The target is a DUF961 domain-containing protein from Lactococcus.

Target sequence: MAKYGIEAFKDNKPVAYPIDAKETYGTLSFTGSEVRNKFIYIDDDGEVHEEQNAQNTWKAQDTGQAQDKYIMAYSSKTKDVMDIHVPLDFDVDSLEFDQEIELIGAVVTIGNSEKEQKVVTRNGEQIRSVDCKTFPVQVEGVNVKSSKTLSQPAQHQGKNEQSSKSKE

Starting binder: QKYHSKYKLSKEDIEWLFNEVLEDYEELLKKAEKGKITLFEAKQIFEMEEILESLMKQYKEANQ

Folding the sequences together gives this model.
């Protein structure tokens, strides 16, 4: 057997993959947004850290700076609400509830989060902390889909339907 | 977990499994380069990358 693949493999993989949002989600209807601010942690000596210590004893302080901004949208294909991370400069207030949207430049990365699970054992219920992979989706932008047919308000065009020239 | 193993494999089994996963991985990666994968397919790519990395480490250990 040739040793071709494994010895020649270079671990030079991308960190993010573009996805086909339409094939993934079908239609998306906006349901809400959330802004999550950056926190800093102040130790007993008054020094500032960007991460909490292992004992969770440092005082957390909200910086007021957005760290993460995402919208929530209902997917017709998955029948569930999806989180979609948007650029920090995106105006989430420009969207209205139940507005159909279109994603621009959707990419997925791999992340990690800890979740507490209730586990039933012989000794009763216990709570465990488990690491779970996440697959956050980020976009370059969001378009509002008013209607594809709104592009020709001159459709049926005054008195008479006209040639394609009048639909320019 | 079709491509994952927690037990020690022979060098030949490691190489065989690596090449099987690599074939699927490269096929999906070509589709991904065109922006044509779904989120589900992207999750498969991430899983295959982890499997390939693990098998490569196991292969190196089997040669020591």
């Amino acid at each position: 057997m040739a040793k071709y693949g494994i010895e020649a493999f270079k671990d030079n993989k991308p960190v993010a993959y573009p996805i086909d949002a339409k094939e993934t989600y079908g239609t998306l209807s906006f349901t809400g947004s959330e802004v999550r601010n950056k926190f800093i942690y102040i130790d007993d000596d008054g020094e500032v850290h960007e991460e909490q210590n292992a004992q969770n004893t440092w005082k957390a302080q909200d910086t007021g700076q957005a760290q993460d901004k995402y919208i929530m949208a209902y997917s017709s294909k998955t029948k569930d609400v999806m989180d979609i991370h948007v650029p920090l400069d995106f105006d989430v207030d420009s969207l209205e509830f139940d507005q159909e949207i279109e994603l621009i430049g959707a990419v997925v990365t791999i992340g990690n989060s800890e979740k507490e699970q209730k586990v039933v054992t012989r000794n009763g219920e216990q709570i465990r902390s488990v690491d779970c992979k996440t697959f956050p989706v980020q976009v370059e932008g969001v378009n509002v889909k008013s209607s594809k047919t709104l592009s020709q308000p001159a459709q049926h065009q005054g008195k008479n339907e006209q040639s394609s020239k009048s639909k320019e | 977990q079709k491509y994952h193993s927690k037990y020690k494999l022979s060098k030949e089994d490691i190489e065989w499994l690596f090449n099987e996963v690599l074939e699927d991985y490269e096929e999906l990666l070509k589709k991904a380069e065109k922006g044509k994968i779904t989120l589900f397919e992207a999750k498969q790519i991430f899983e295959m990358e982890e499997i390939l990395e693990s098998l490569m480490k196991q292969y190196k250990e089997a040669n020591q």

All structures and outcomes here are computed, without any lab measurement.

## Variant 1

In our computational screen, p.Phe18Met with p.Tyr59Leu is predicted to leave binding about unchanged. Binder Phe18 had covered target Gly5, Ile6 and Phe9, while Tyr59 touched Ile6 and hydrogen-bonded to Glu7. Neither replacement keeps a stable contact. New packing by binder Leu52 and Met56 may compensate, and the starting binder remains the best design so far.

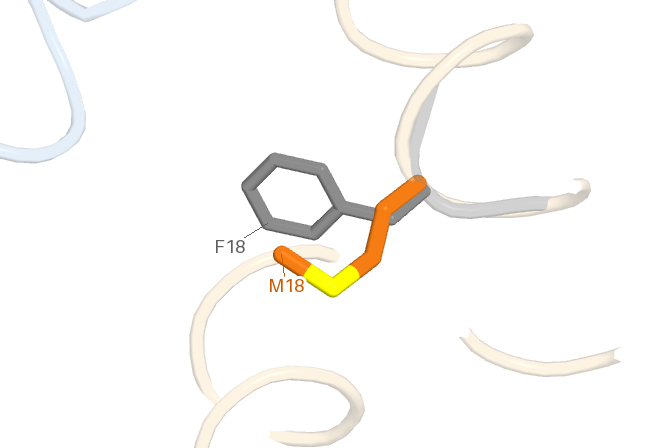
Close-up of p.Phe18Met with the old binder laid onto the new pose, old side chain gray and new orange, and no target residue (otherwise blue) near enough to draw. Only one of the repeated predictions is pictured each time, with dashes for its possible hydrogen bonds; the text counts only contacts that most of the models share.

## Variant 2

Combining p.Glu15Met, p.Leu22Met, p.Phe46Tyr and p.Glu49Phe seems to hurt predicted binding badly. The binder shifts, and its Phe18 leaves the target. Position 46 loses target Val108, its new hydroxyl bonding to the Val15 backbone, while Phe49 cannot keep the hydrogen bond to target Tyr17. Extra bulk on helix 2 may force the move, though no mutation is isolated.

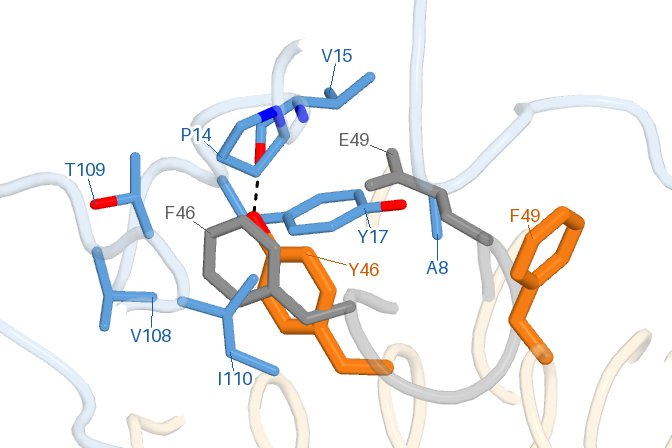
Close-up of p.Phe46Tyr and p.Glu49Phe with target Ala8, Pro14, Val15, Tyr17, Val108, Thr109 and Ile110.

## Variant 3

For p.Glu15Asp with p.Leu39Phe, we'd expect binding on par with the best design so far. The shorter Asp15 only grazes target Ile6. Phe39 keeps the backbone hydrogen bond to target Thr24 and adds packing against Thr24 and Phe135. A ring fits here without evident benefit, and neither mutation is kept.

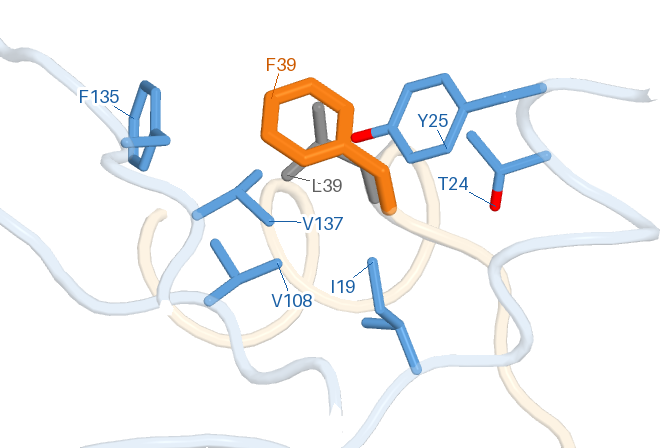
Close-up of p.Leu39Phe with target Ile19, Thr24, Tyr25, Val108, Phe135 and Val137.

## Variant 4

With p.Leu29Gln and p.Lys36Glu present, the binder's predicted hold on the target stays about the same. Gln29, in helix 1, still lies against target Tyr17 and adds a hydrogen bond, perhaps offset by the cost of shedding water. Loop position 36 hardly reaches target Asp20 with either charge. Neither is kept.

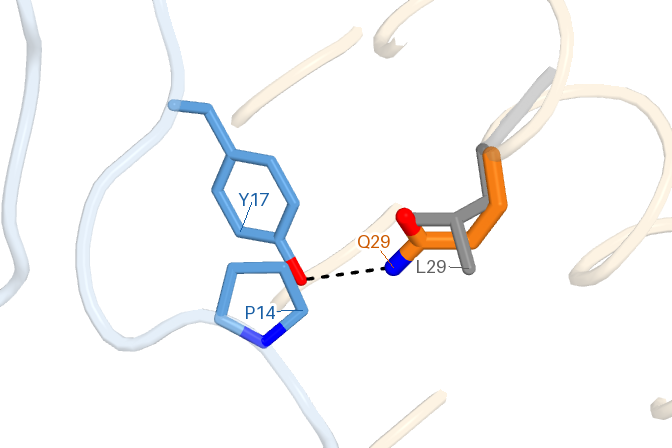
Close-up of p.Leu29Gln with target Pro14 and Tyr17.

## Variant 5

The variant carrying p.Leu39Ala, p.Ile45Ala, p.Glu49Val and p.Leu52Met is predicted to bind more tightly, becoming the best design so far. All four sit in helix 2. Ala39 gives up target Val108 and Val137 but keeps its backbone bond to Thr24. Ala45 still touches target Tyr17, and Val49 joins Met52 against Phe9.

Target Tyr17 loses its hydrogen bond to binder Glu49 and gains one from binder Tyr25, while binder Ala42 and Phe46 add packing. Smaller side chains may let the helices settle closer, but credit belongs to the set.

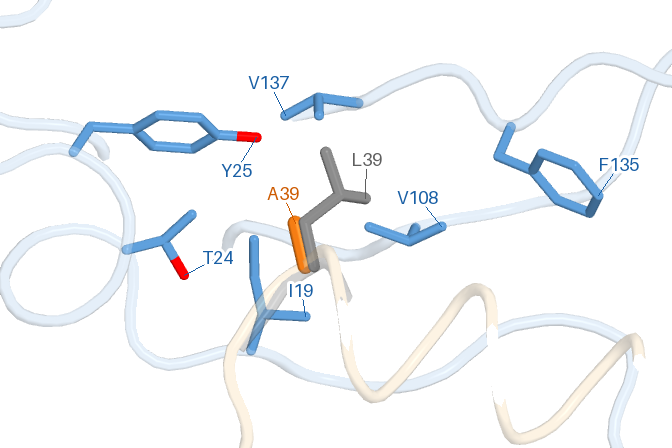
Close-up of p.Leu39Ala with target Ile19, Thr24, Tyr25, Val108, Phe135 and Val137.

## Variant 6

In the screen, p.Gly35Tyr, p.Ile37Ala, p.Ala39Met and p.Glu53Trp together are predicted to weaken binding sharply. No reliable pose emerges, so the new contacts are unknown. Previously, binder Ile37 rested on target Ile19 and Glu53 formed a salt bridge with Lys13. Replacing Gly35 may also strain the loop, since glycine permits unusual backbone angles.

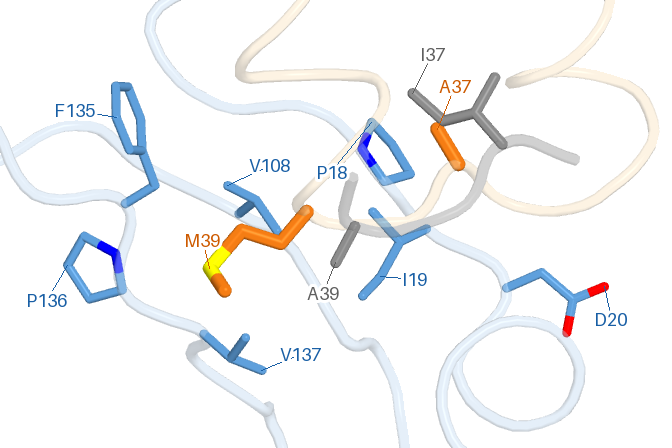
Close-up of p.Ile37Ala and p.Ala39Met laid onto the earlier pose, with target Pro18, Ile19, Asp20, Val108 and Phe135.

## Variant 7

Pairing p.Tyr25Phe with p.Glu53Gln seems to hurt predicted binding. Binder Phe25 still packs against target Tyr17 but lacks the hydroxyl that bonded to it, and neutral Gln53 loses the salt bridge to Lys13. Packing on target Phe9 also thins. Either polar loss could be responsible.

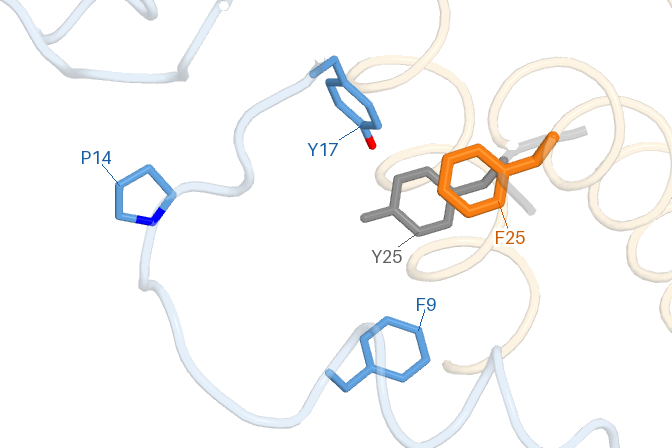
Close-up of p.Tyr25Phe with target Phe9, Pro14 and Tyr17.

## Variant 8

For p.Leu29Phe, p.Ala45Met, p.Phe46Met and p.Glu50Ala, we'd expect much weaker binding than the best design so far. Phe29 trades target Tyr17 for Pro14, Met45 adds bulk beside Tyr17, and Ala50 loses the salt bridge to Lys133. Met46 keeps the ring's partners except Val15, but a flexible chain may fill this hydrophobic site less well.

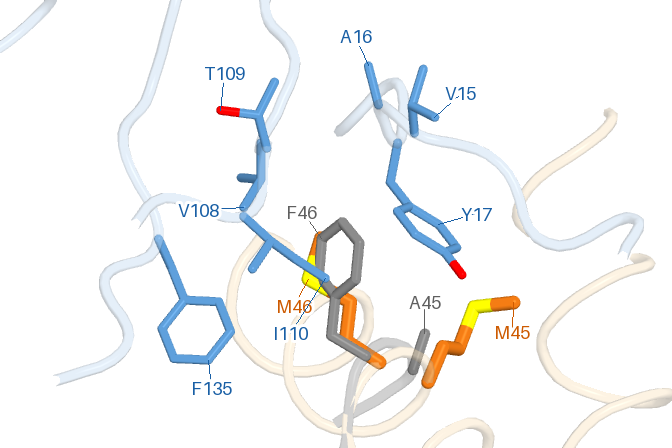
Close-up of p.Phe46Met and p.Ala45Met with target Val15, Tyr17, Val108, Ile110 and Phe135.

## Variant 9

Provided p.Lys43Glu and p.Lys60Glu are present, the binder's hold is predicted to tighten, and both join the best design so far. Position 43 lies against target Phe135 before and after, and position 60 has no lasting contact. The contacts don't explain the gain; longer-range electrostatics might.

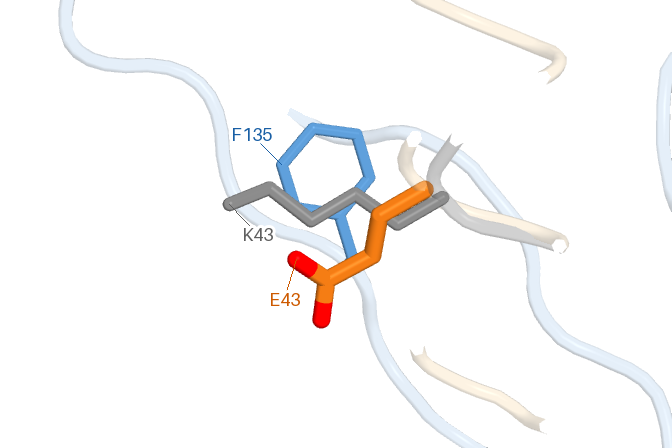
Close-up of p.Lys43Glu with target Phe135.

## Variant 10

The complex with p.Glu43Lys, p.Ala45Ile, p.Val49Glu and p.Glu60Lys, all reversions, is predicted to be less tight than the best design so far. Glu49 leaves target Phe9 and reclaims the hydrogen bond to Tyr17, while binder Tyr25 loses that ring altogether. Glu49 and the larger Ile45 may crowd Tyr25 out, though the restored lysines could also explain the drop.

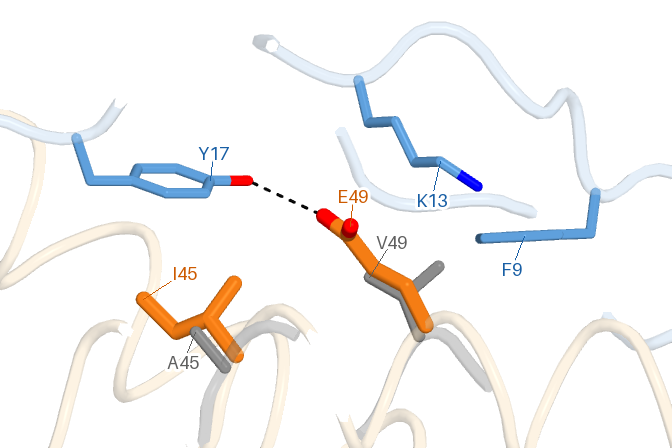
Close-up of p.Val49Glu and p.Ala45Ile with target Phe9, Lys13 and Tyr17.

## Variant 11

In the screen, p.Glu43Arg with p.Val49Ile is predicted to weaken binding. Arg43 still touches target Phe135, and Ile49 keeps Phe9 while reaching Lys13. With no contact lost, the cause is unclear, although a preference for negative charge at binder position 43 would fit.

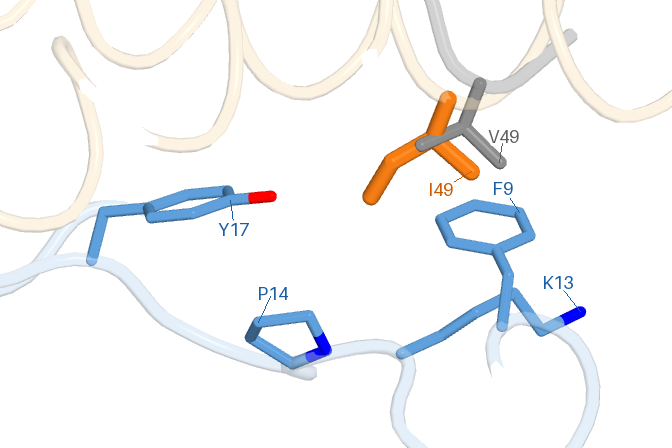
Close-up of p.Val49Ile with target Phe9, Lys13, Pro14 and Tyr17.

## Variant 12

Together, p.Ala32Gln, p.Gly35Thr, p.Lys36Leu and p.Ile37Val seem to hurt predicted binding. Gln32 makes only glancing contact, and Leu36 gains packing along target Pro18 to Asp20. However, Thr35 loses the backbone bond Gly35 made to Asp20, Val37 loses Ile19, and binder Tyr25 and Leu29 stop packing on Tyr17. The loop's geometry may matter more than added hydrophobic surface.

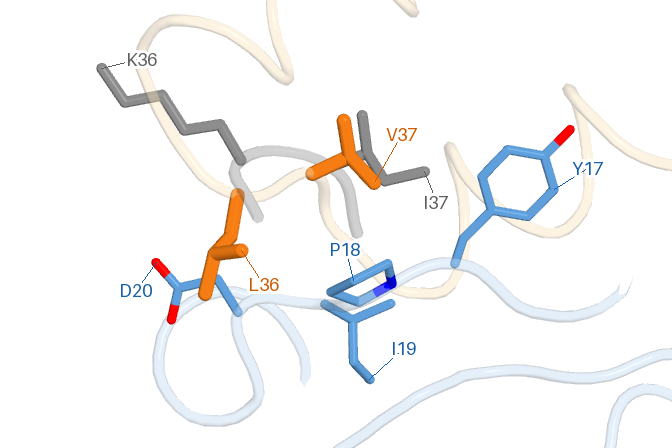
Close-up of p.Ile37Val and p.Lys36Leu with target Tyr17, Pro18, Ile19 and Asp20.

## Variant 13

For p.Ser5Arg, p.Ala39Leu, p.Glu43Lys and p.Val49Glu, we'd expect far weaker binding than the best design so far. Arg5 makes no stable contact, and Leu39 regains target Val108 and Val137, but the pose shifts. Glu49 moves from target Phe9 to Ile6, and binder Tyr25 loses its bond to Tyr17. As in variant 10, that loss accompanies Lys43 and Glu49.

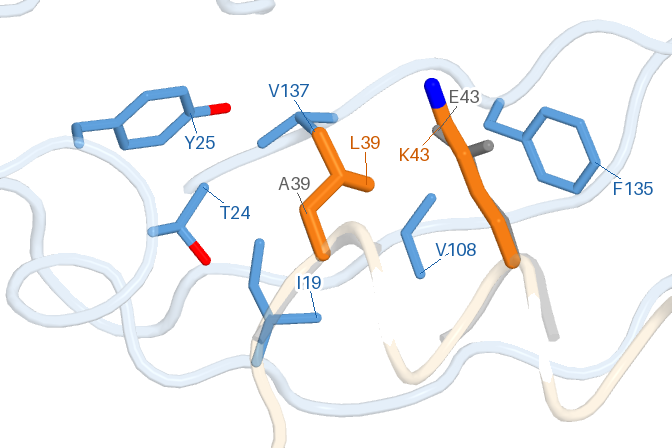
Close-up of p.Ala39Leu and p.Glu43Lys with target Ile19, Thr24, Val108, Phe135 and Val137.

## Variant 14

With p.Leu22Tyr and p.Ile37Ala present, the predicted hold is about unchanged. Tyr22 extends from target Gly5 onto Ala8 and Phe9. Ala37 loses target Ile19 but keeps its backbone bond to Asp20. The effects may cancel, or the backbone may be what counts at position 37. Neither is kept.

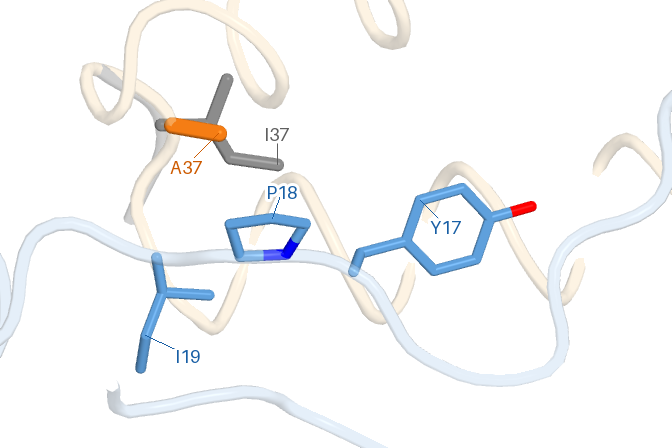
Close-up of p.Ile37Ala with target Tyr17, Pro18 and Ile19.

## Variant 15

The p.Asn19Asp and p.Glu53Gln variant is predicted to bind about as tightly as the best design so far, which stands. Asp19 picks up target Met1, while Gln53 again loses the Lys13 salt bridge. That bridge thus looks dispensable, pointing toward the missing Tyr25 hydroxyl in variant 7, unless Asp19 compensates here.

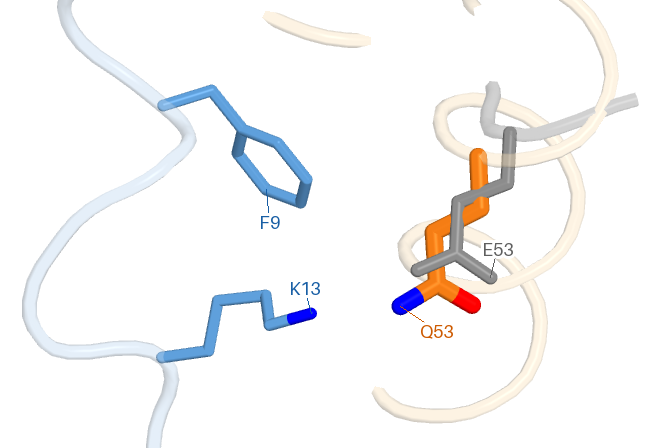
Close-up of p.Glu53Gln with target Phe9 and Lys13.

## Variant 16

In the screen, p.Gly35Val, p.Ile37Ala, p.Phe46His and p.Met56Val are predicted to weaken binding greatly. The variant finds no dependable pose. Binder Gly35 had bonded to target Asp20, Phe46 had filled the hydrophobic site, and Met56 had touched Ile6. Since variant 14 tolerates Ala37, a stiffer loop or the more polar His46 is a likelier cause.

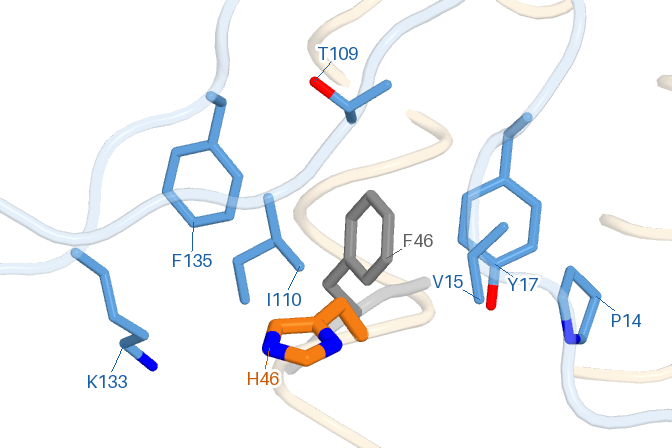
Close-up of p.Phe46His laid onto the earlier pose, with target Val15, Tyr17, Thr109, Ile110, Lys133 and Phe135.

## What this target wants

The best design overall is variant 9, carrying p.Leu39Ala, p.Lys43Glu, p.Ile45Ala, p.Glu49Val, p.Leu52Met and p.Lys60Glu.

Final binder: QKYHSKYKLSKEDIEWLFNEVLEDYEELLKKAEKGKITAFEAEQAFEMVEIMESLMKQYEEANQ

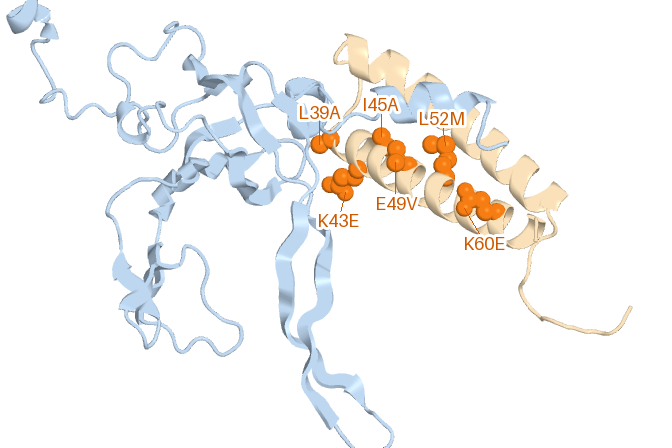
The final complex, target pale blue and binder pale orange, with mutated side chains as orange spheres.

The predictions favor phenylalanine at binder position 46, set among target Val15, Tyr17, Val108, Thr109, Ile110 and Phe135. Around target Tyr17, they favor a hydrogen-bonding Tyr25 and a small Ala45, with hydrophobic Val49 and Met52 covering target Phe9. Binder Gly35, Ile37 and Ala39 anchor the loop and the start of helix 2 through backbone bonds to target Asp20 and Thr24, where extra side-chain bulk shows no benefit.

Glutamates at binder positions 43 and 60 are favored as a pair. Glu50 keeps a salt bridge to target Lys133, while the Glu53 bridge appears less important. The predictions argue against replacing binder Gly35 or Phe46, removing the Tyr25 hydroxyl, or restoring positive charge at 43 and glutamate at 49. Each of those changes comes with other mutations, so these preferences remain inferences.